Biochemist: Which surface of the target does this minibinder cover?

Structural biologist: A mostly helical face of the damage-inducible protein DinB from an unclassified Flavihumibacter, where nonpolar side chains lie among glutamines and glutamates. Every structure and effect discussed here is computed, not measured.

Biochemist: The target sequence is: MKQLLQDYATYHHWANQLLGQKIAEQDSALWTREIPVSFPSLHKTLTHIWDADRAWWNRLKKEPDTGPFPAFEGDIAEALGQLLVQNEQLIKWIADQEESQLNATLKYVNWKGIPFEQPIAHVLLHIFSHGSYHRGQLVNMLRALGVENIPQTDFIVWARMK

The starting binder is: MKEKYEELMERAKNAKTVEEREAVMLDVLSFGREIVEKIRKIDSKEEAKELHDYFADLSIEVAEKVKNNKKLRQIFAREYVKILFQIPELEAQL

In silico complex, binder last:
Amino acid sequence: MKQLLQDYATYHHWANQLLGQKIAEQDSALWTREIPVSFPSLHKTLTHIWDADRAWWNRLKKEPDTGPFPAFEGDIAEALGQLLVQNEQLIKWIADQEESQLNATLKYVNWKGIPFEQPIAHVLLHIFSHGSYHRGQLVNMLRALGVENIPQTDFIVWARMK
Amino acid sequence: MKEKYEELMERAKNAKTVEEREAVMLDVLSFGREIVEKIRKIDSKEEAKELHDYFADLSIEVAEKVKNNKKLRQIFAREYVKILFQIPELEAQL
Repeated sequence: MKQLLQDYATYHHWANQLLGQKIAEQDSALWTREIPVSFPSLHKTLTHIWDADRAWWNRLKKEPDTGPFPAFEGDIAEALGQLLVQNEQLIKWIADQEESQLNATLKYVNWKGIPFEQPIAHVLLHIFSHGSYHRGQLVNMLRALGVENIPQTDFIVWARMK
Repeated sequence: MKEKYEELMERAKNAKTVEEREAVMLDVLSFGREIVEKIRKIDSKEEAKELHDYFADLSIEVAEKVKNNKKLRQIFAREYVKILFQIPELEAQL
């Protein structure tokens, strides 16, 4: 189990970096361009991935700032830098845990004050699957905006290169 | 480069004042730029990965040390990605 979670955390970082880099290299006007679909822009979707990741990261670290976070108004490179270095921190954190710690329950309170309990392994799988869900939205937005050469971020693509 | 990595890691772990944290942050970023230039010149995927890992490990320490200082955190995040985005592309050519 631990090795699979380490692999997926490494994949999660890699996939965020590939799509994040593709987005960051676009003209900055494209980052905030609104698309009349369920998620309105590249900037908002990417910063949502970061918001969700850091909320869960702070819960895993037992730190108090678990959101909700104010809408991020800064440069997309700043959000990416914080997301990507935090993904590296998560990879290291998983490597430092024993199997029994990854199977243990995380108790937390959401931003509405409602208590929950989840296995840490399920929290990690949620972080990874949430990222994959929104990266799919980012790919669709990039295509709708006419961006070429969008990188493939399928897990198996990463796994073949490993 | 291993000696410089070890010196920077020790400084990063021991940095306490804002000045110490800013100084080591800037030196880690400078080292990351040196790593990029080194990777351009080598033909070993294994050596490139080792250098990449040096930058990643230092970046983890720096990010922790600057996380509560908004100015330093913003500077580090922006400069970190400029360096990071060059490394996988160079590694893929090896």

The first candidate is E64->K/F85->Y. Binder E64, on helix 3, sits near the like-charged target E63; F85, on helix 4, touches target Q17, Q21 and L84. Is this a worse binder?

Structural biologist: Yes, it is predicted to bind far worse, so the start remains the parent, the best design so far. K64 grazes target Q89, Y85 touches only Q21, and the salt bridges to target E63 and E78 disappear. Either edit could be responsible.

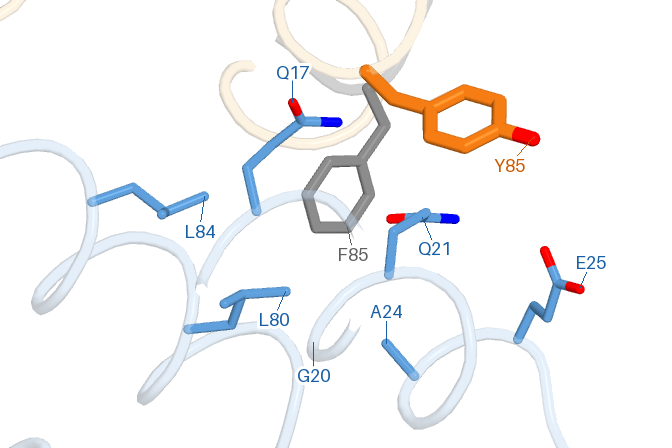
F85->Y near target Q17, Q21 and L84, with the old side chain gray, the new one orange and target residues blue. Each close-up shows one of several predicted models, with close polar atoms joined by dashes; the text counts only contacts that most of the models share.

Biochemist: Binder Y80, on helix 4, rests against target G81, L84 and V85. Does Y80->I reduce the hold?

Structural biologist: Yes, the predicted hold is greatly reduced. Isoleucine keeps only target V85. Glycine has no side chain, so G81 probably leaves a hollow that a broad ring covers better.

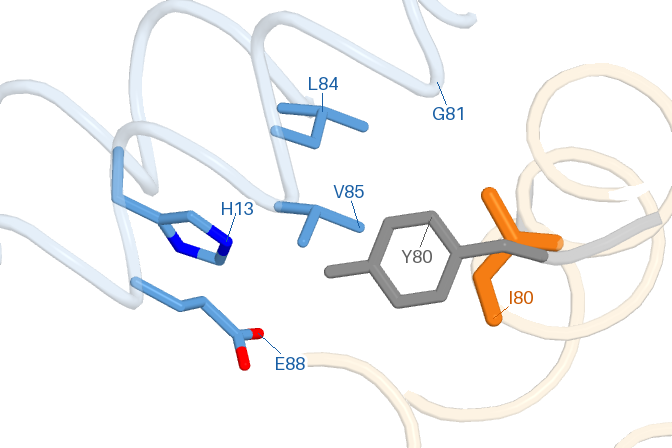
Y80->I beside target G81, L84 and V85.

Biochemist: On helix 3, I60 lies against target E88, Q89 and K92. Does I60->H undermine the parent?

Structural biologist: Yes, severely, according to the prediction. The histidine cannot be placed reliably, so contacts offer no explanation. Perhaps isoleucine suits the carbon stems of those polar side chains better.

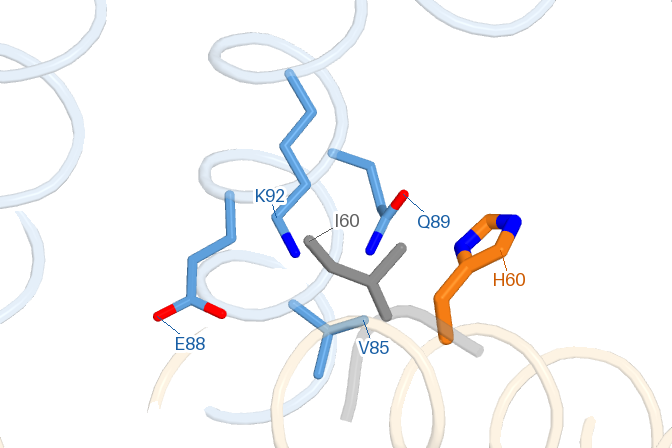
I60->H with target E88, Q89 and K92.

Biochemist: Neighbouring S59 only brushes target V85. True or false: S59->K binds less tightly than the parent.

Structural biologist: True, predicted binding is much weaker. Lysine gains a salt bridge to target E88, but binder F85 loses target Q17 and L84. Accommodating the long side chain may disturb packing elsewhere.

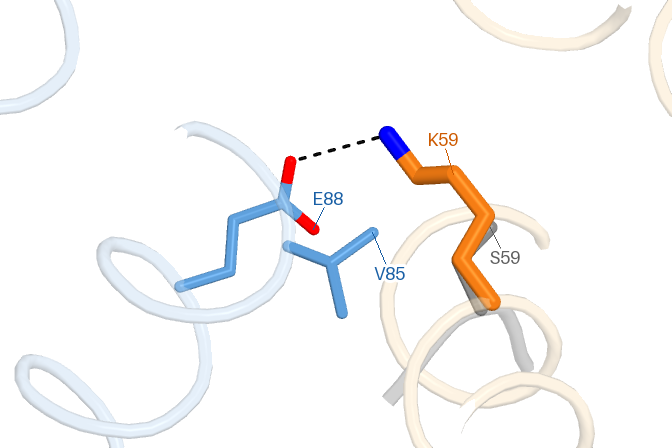
S59->K near target V85 and E88.

Biochemist: Binder A63, also on helix 3, sits against target V85. Is binding worse after A63->E?

Structural biologist: Yes, far worse in the prediction. Glutamate still touches V85, but binder K67 loses its salt bridge to target E63. A larger, charged group probably fits poorly beside a nonpolar valine.

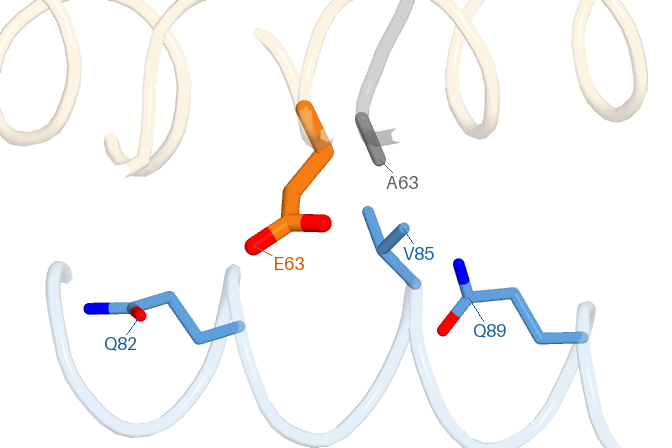
A63->E with target Q82, V85 and Q89.

Biochemist: In that helix, D57 has no consistent partner, and E64 lies near target E63. Does D57->Q/E64->I loosen the hold?

Structural biologist: Yes, the modelled hold is reduced. Q57 and I64 merely skim target K92 and Q89, respectively, and binder F85 loses target L84. Removing the like-charge pairing is apparently insufficient, though the two edits cannot be judged separately.

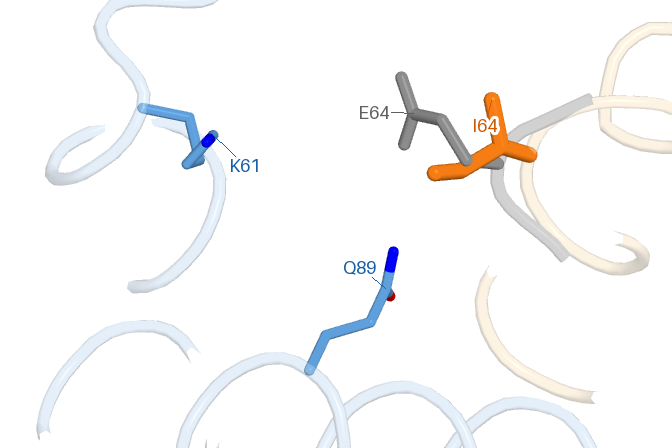
E64->I near target K61 and Q89.

Biochemist: Binder R78, on helix 4, leans on target E78 and forms a salt bridge with it. Does R78->H undermine the parent?

Structural biologist: Yes, predicted binding falls. Histidine touches target D75 and E78 without a salt bridge. Being shorter and mostly neutral, it likely complements this acidic patch less well.

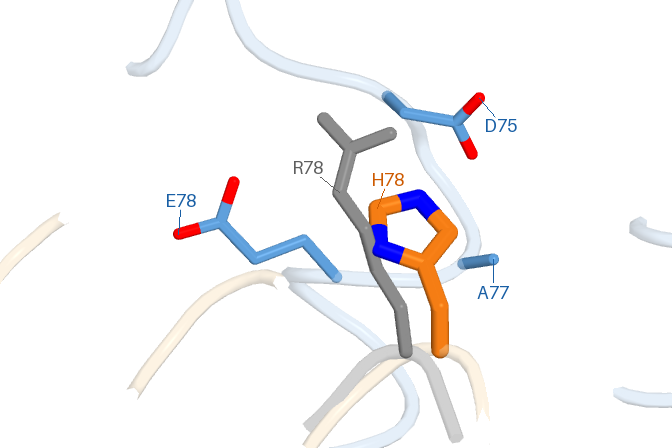
R78->H beside target D75, A77 and E78.

Biochemist: A56, in helix 3, just reaches target E88. True or false: A56->P binds less tightly.

Structural biologist: True, it is expected to bind much less tightly. No dependable placement emerges. Proline lacks the backbone hydrogen that a helix needs for hydrogen bonding, so it may distort helix 3.

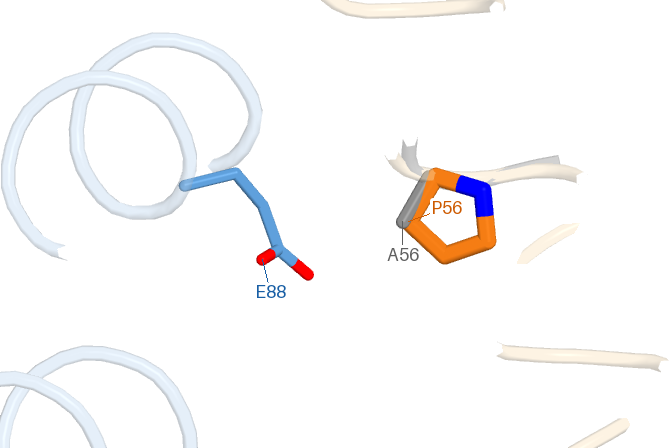
A56->P laid onto the parent's pose, near target E88.

Biochemist: Back to binder Y80, over target G81, L84 and V85. Does Y80->N make a worse binder?

Structural biologist: Yes, a far worse one by prediction. Its contacts are too uncertain to interpret, but both a polar and a nonpolar replacement fare badly, suggesting that the large ring matters.

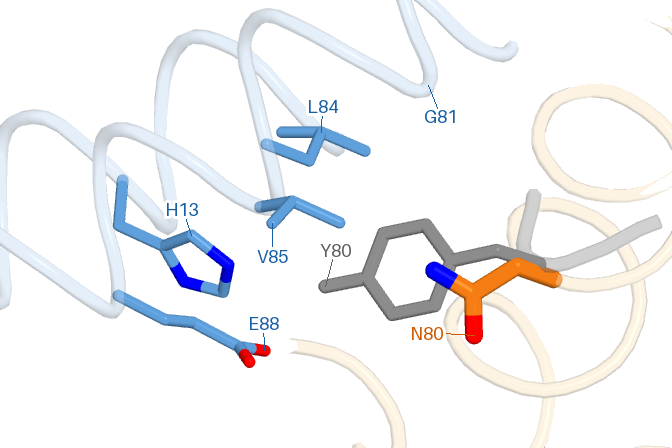
Y80->N with target G81, L84 and V85.

Biochemist: H52, on helix 3, has no regular contact; Q74, on helix 4, touches and hydrogen-bonds to target E78. Does H52->R/Q74->S reduce the hold?

Structural biologist: No, the predicted hold becomes firmer, and this becomes the parent. R52 forms a salt bridge with target E88, while S74 keeps the hydrogen bond. The added charge pair is a plausible reason, but neither edit is tested alone.

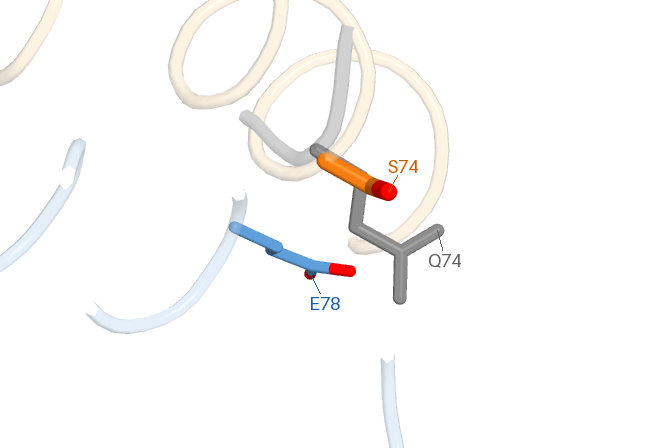
Q74->S beside target E78.

Biochemist: In this parent, F85 contacts target Q17, Q21, L80 and L84. Does F85->Y alone undermine binding?

Structural biologist: Yes, computed binding weakens. Tyrosine retains only Q21, and binder V81 loses target A77 and G81. The added hydroxyl probably suits this partly nonpolar spot poorly, which may also have hurt the first candidate.

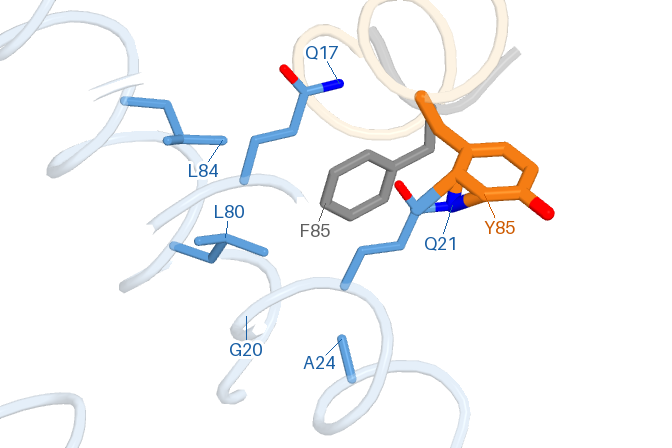
F85->Y among target Q17, Q21, L80 and L84.

Biochemist: Binder P88, on helix 4, makes no lasting contact. True or false: P88->R binds less tightly.

Structural biologist: False; it is predicted to bind more tightly, and the edit is kept. Arginine hydrogen-bonds to target H13 and lies along Q17. Its reach likely extends the interface, though removing proline could also help the helix.

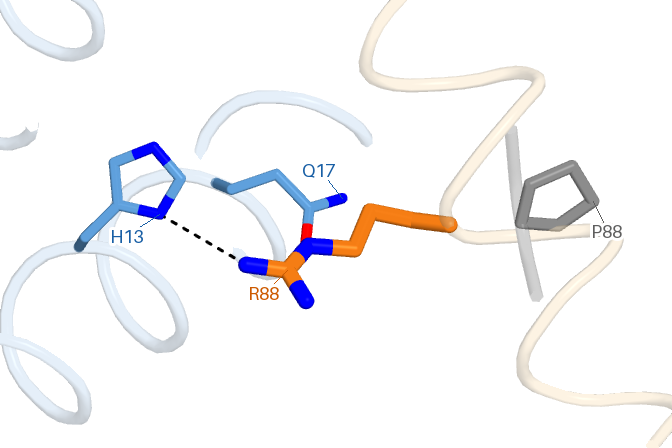
P88->R with target H13 and Q17.

Biochemist: Binder A77, on the same helix, touches target E78, G81 and Q82. Is binding worse after A77->M?

Structural biologist: No, predicted binding improves, giving a new parent. Methionine keeps those contacts and reaches target V85, while salt bridges register at target E78, E88 and K92. Its flexible, nonpolar chain probably fills space that alanine leaves empty.

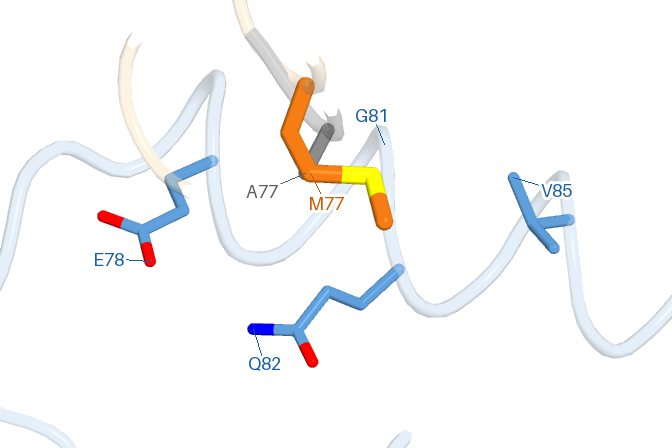
A77->M against target E78, G81, Q82 and V85.

Biochemist: Binder A63 still meets target V85. Does A63->S reduce the hold?

Structural biologist: No, the modelled hold is about the same, and the parent stays. Serine also touches V85. Given the glutamate result, this position seems to accept some polarity if the side chain stays small.

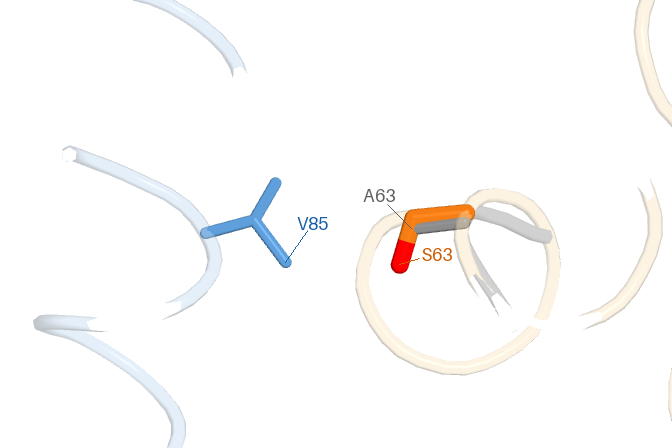
A63->S beside target V85.

Biochemist: Binder L84, on helix 4, contacts target Q17, including through a backbone hydrogen bond. Does L84->F undermine the parent?

Structural biologist: Yes, expected binding drops. The ring touches target H13, Q17 and L84, but the hydrogen bond goes, binder Y80 loses target L84, and binder A63 loses target V85. The extra bulk may displace the central packing.

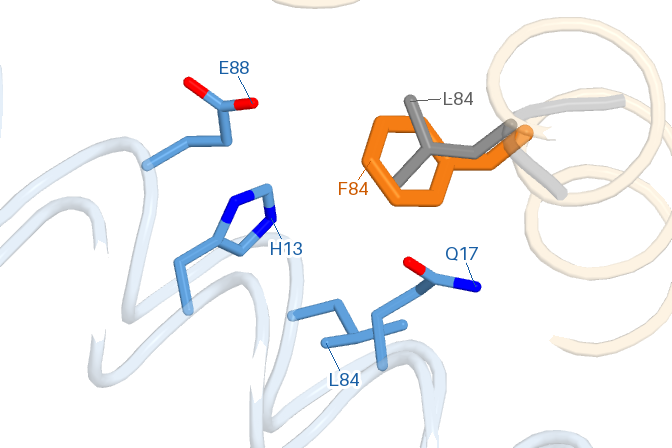
L84->F near target H13, Q17 and L84.

Biochemist: A23, on binder helix 2, has no stable target contact. True or false: A23->K binds less tightly.

Structural biologist: False; predicted binding is roughly equal, and the edit is not kept. Lysine finds no partner either, presumably because it lies away from the interface.

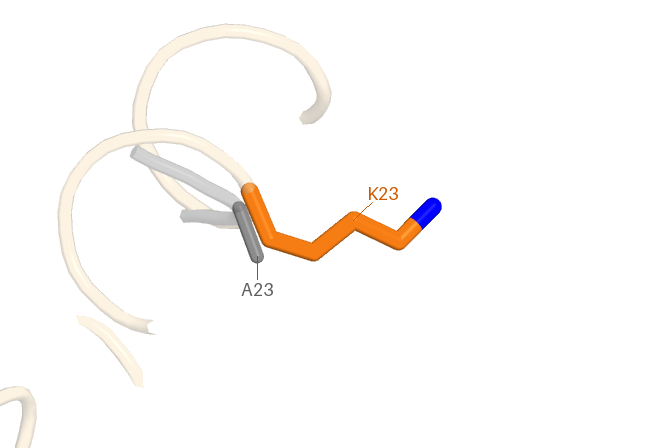
A23->K, with no target residue close enough to draw.

Biochemist: Binder R73, on helix 4, now forms a salt bridge with target E78. Is binding worse after R73->E?

Structural biologist: No, it is predicted to be about the same, so the parent stands. Glutamate hydrogen-bonds to target Q82, while binder R78 gains salt bridges to target D75 and E78, which may compensate for the lost pair.

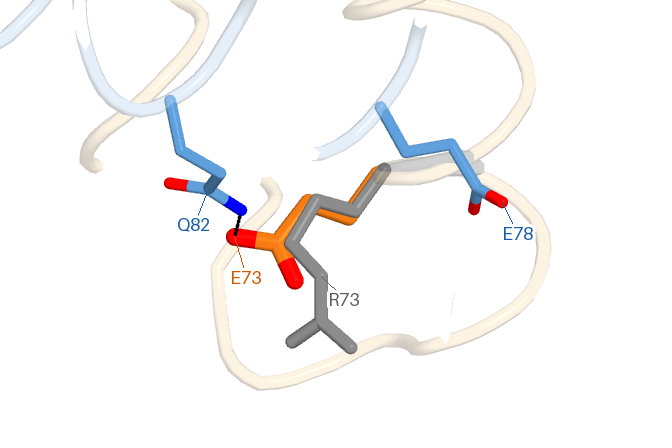
R73->E with target E78 and Q82.

Biochemist: Which design is best overall?

Structural biologist: The one carrying H52->R/Q74->S/A77->M/P88->R. It is predicted to bind far better than the start, with a confidently modelled interface. Its sequence is: MKEKYEELMERAKNAKTVEEREAVMLDVLSFGREIVEKIRKIDSKEEAKELRDYFADLSIEVAEKVKNNKKLRSIFMREYVKILFQIRELEAQL

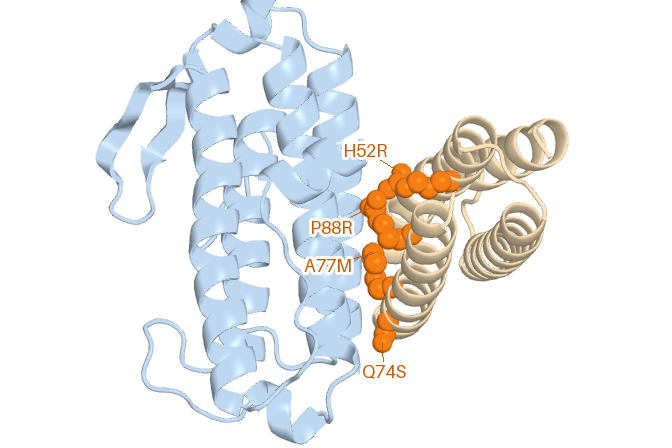
The final complex, with the target pale blue, the binder pale orange and side chains that differ from the start as orange spheres.

Biochemist: What does this target want from a binder?

Structural biologist: The predictions favor a closely fitted, largely nonpolar centre on binder helices 3 and 4. That means an aromatic ring at 80 and a long, flexible side chain at 77 over target G81 and V85, a small residue at 63, and isoleucine at 60. Binder V81 covers target L80, while leucine at 84 and phenylalanine at 85 meet target Q17 and Q21.

Around that centre, they favor complementary polar groups. Binder R52 and D57 pair with target E88 and K92, and binder S74 and R78 face the acidic patch at target D75 and E78, where the positive charge at binder 73 appears dispensable. Binder R88 finishes against target W14 and Q17, with its hydrogen bond now to Q17.

They disfavor shrinking binder Y80, enlarging L84 or F85, putting histidine at 60 or 78, placing long charged side chains at 59 or 63, and introducing proline at 56. A new contact seems worth little if it costs the packing already there.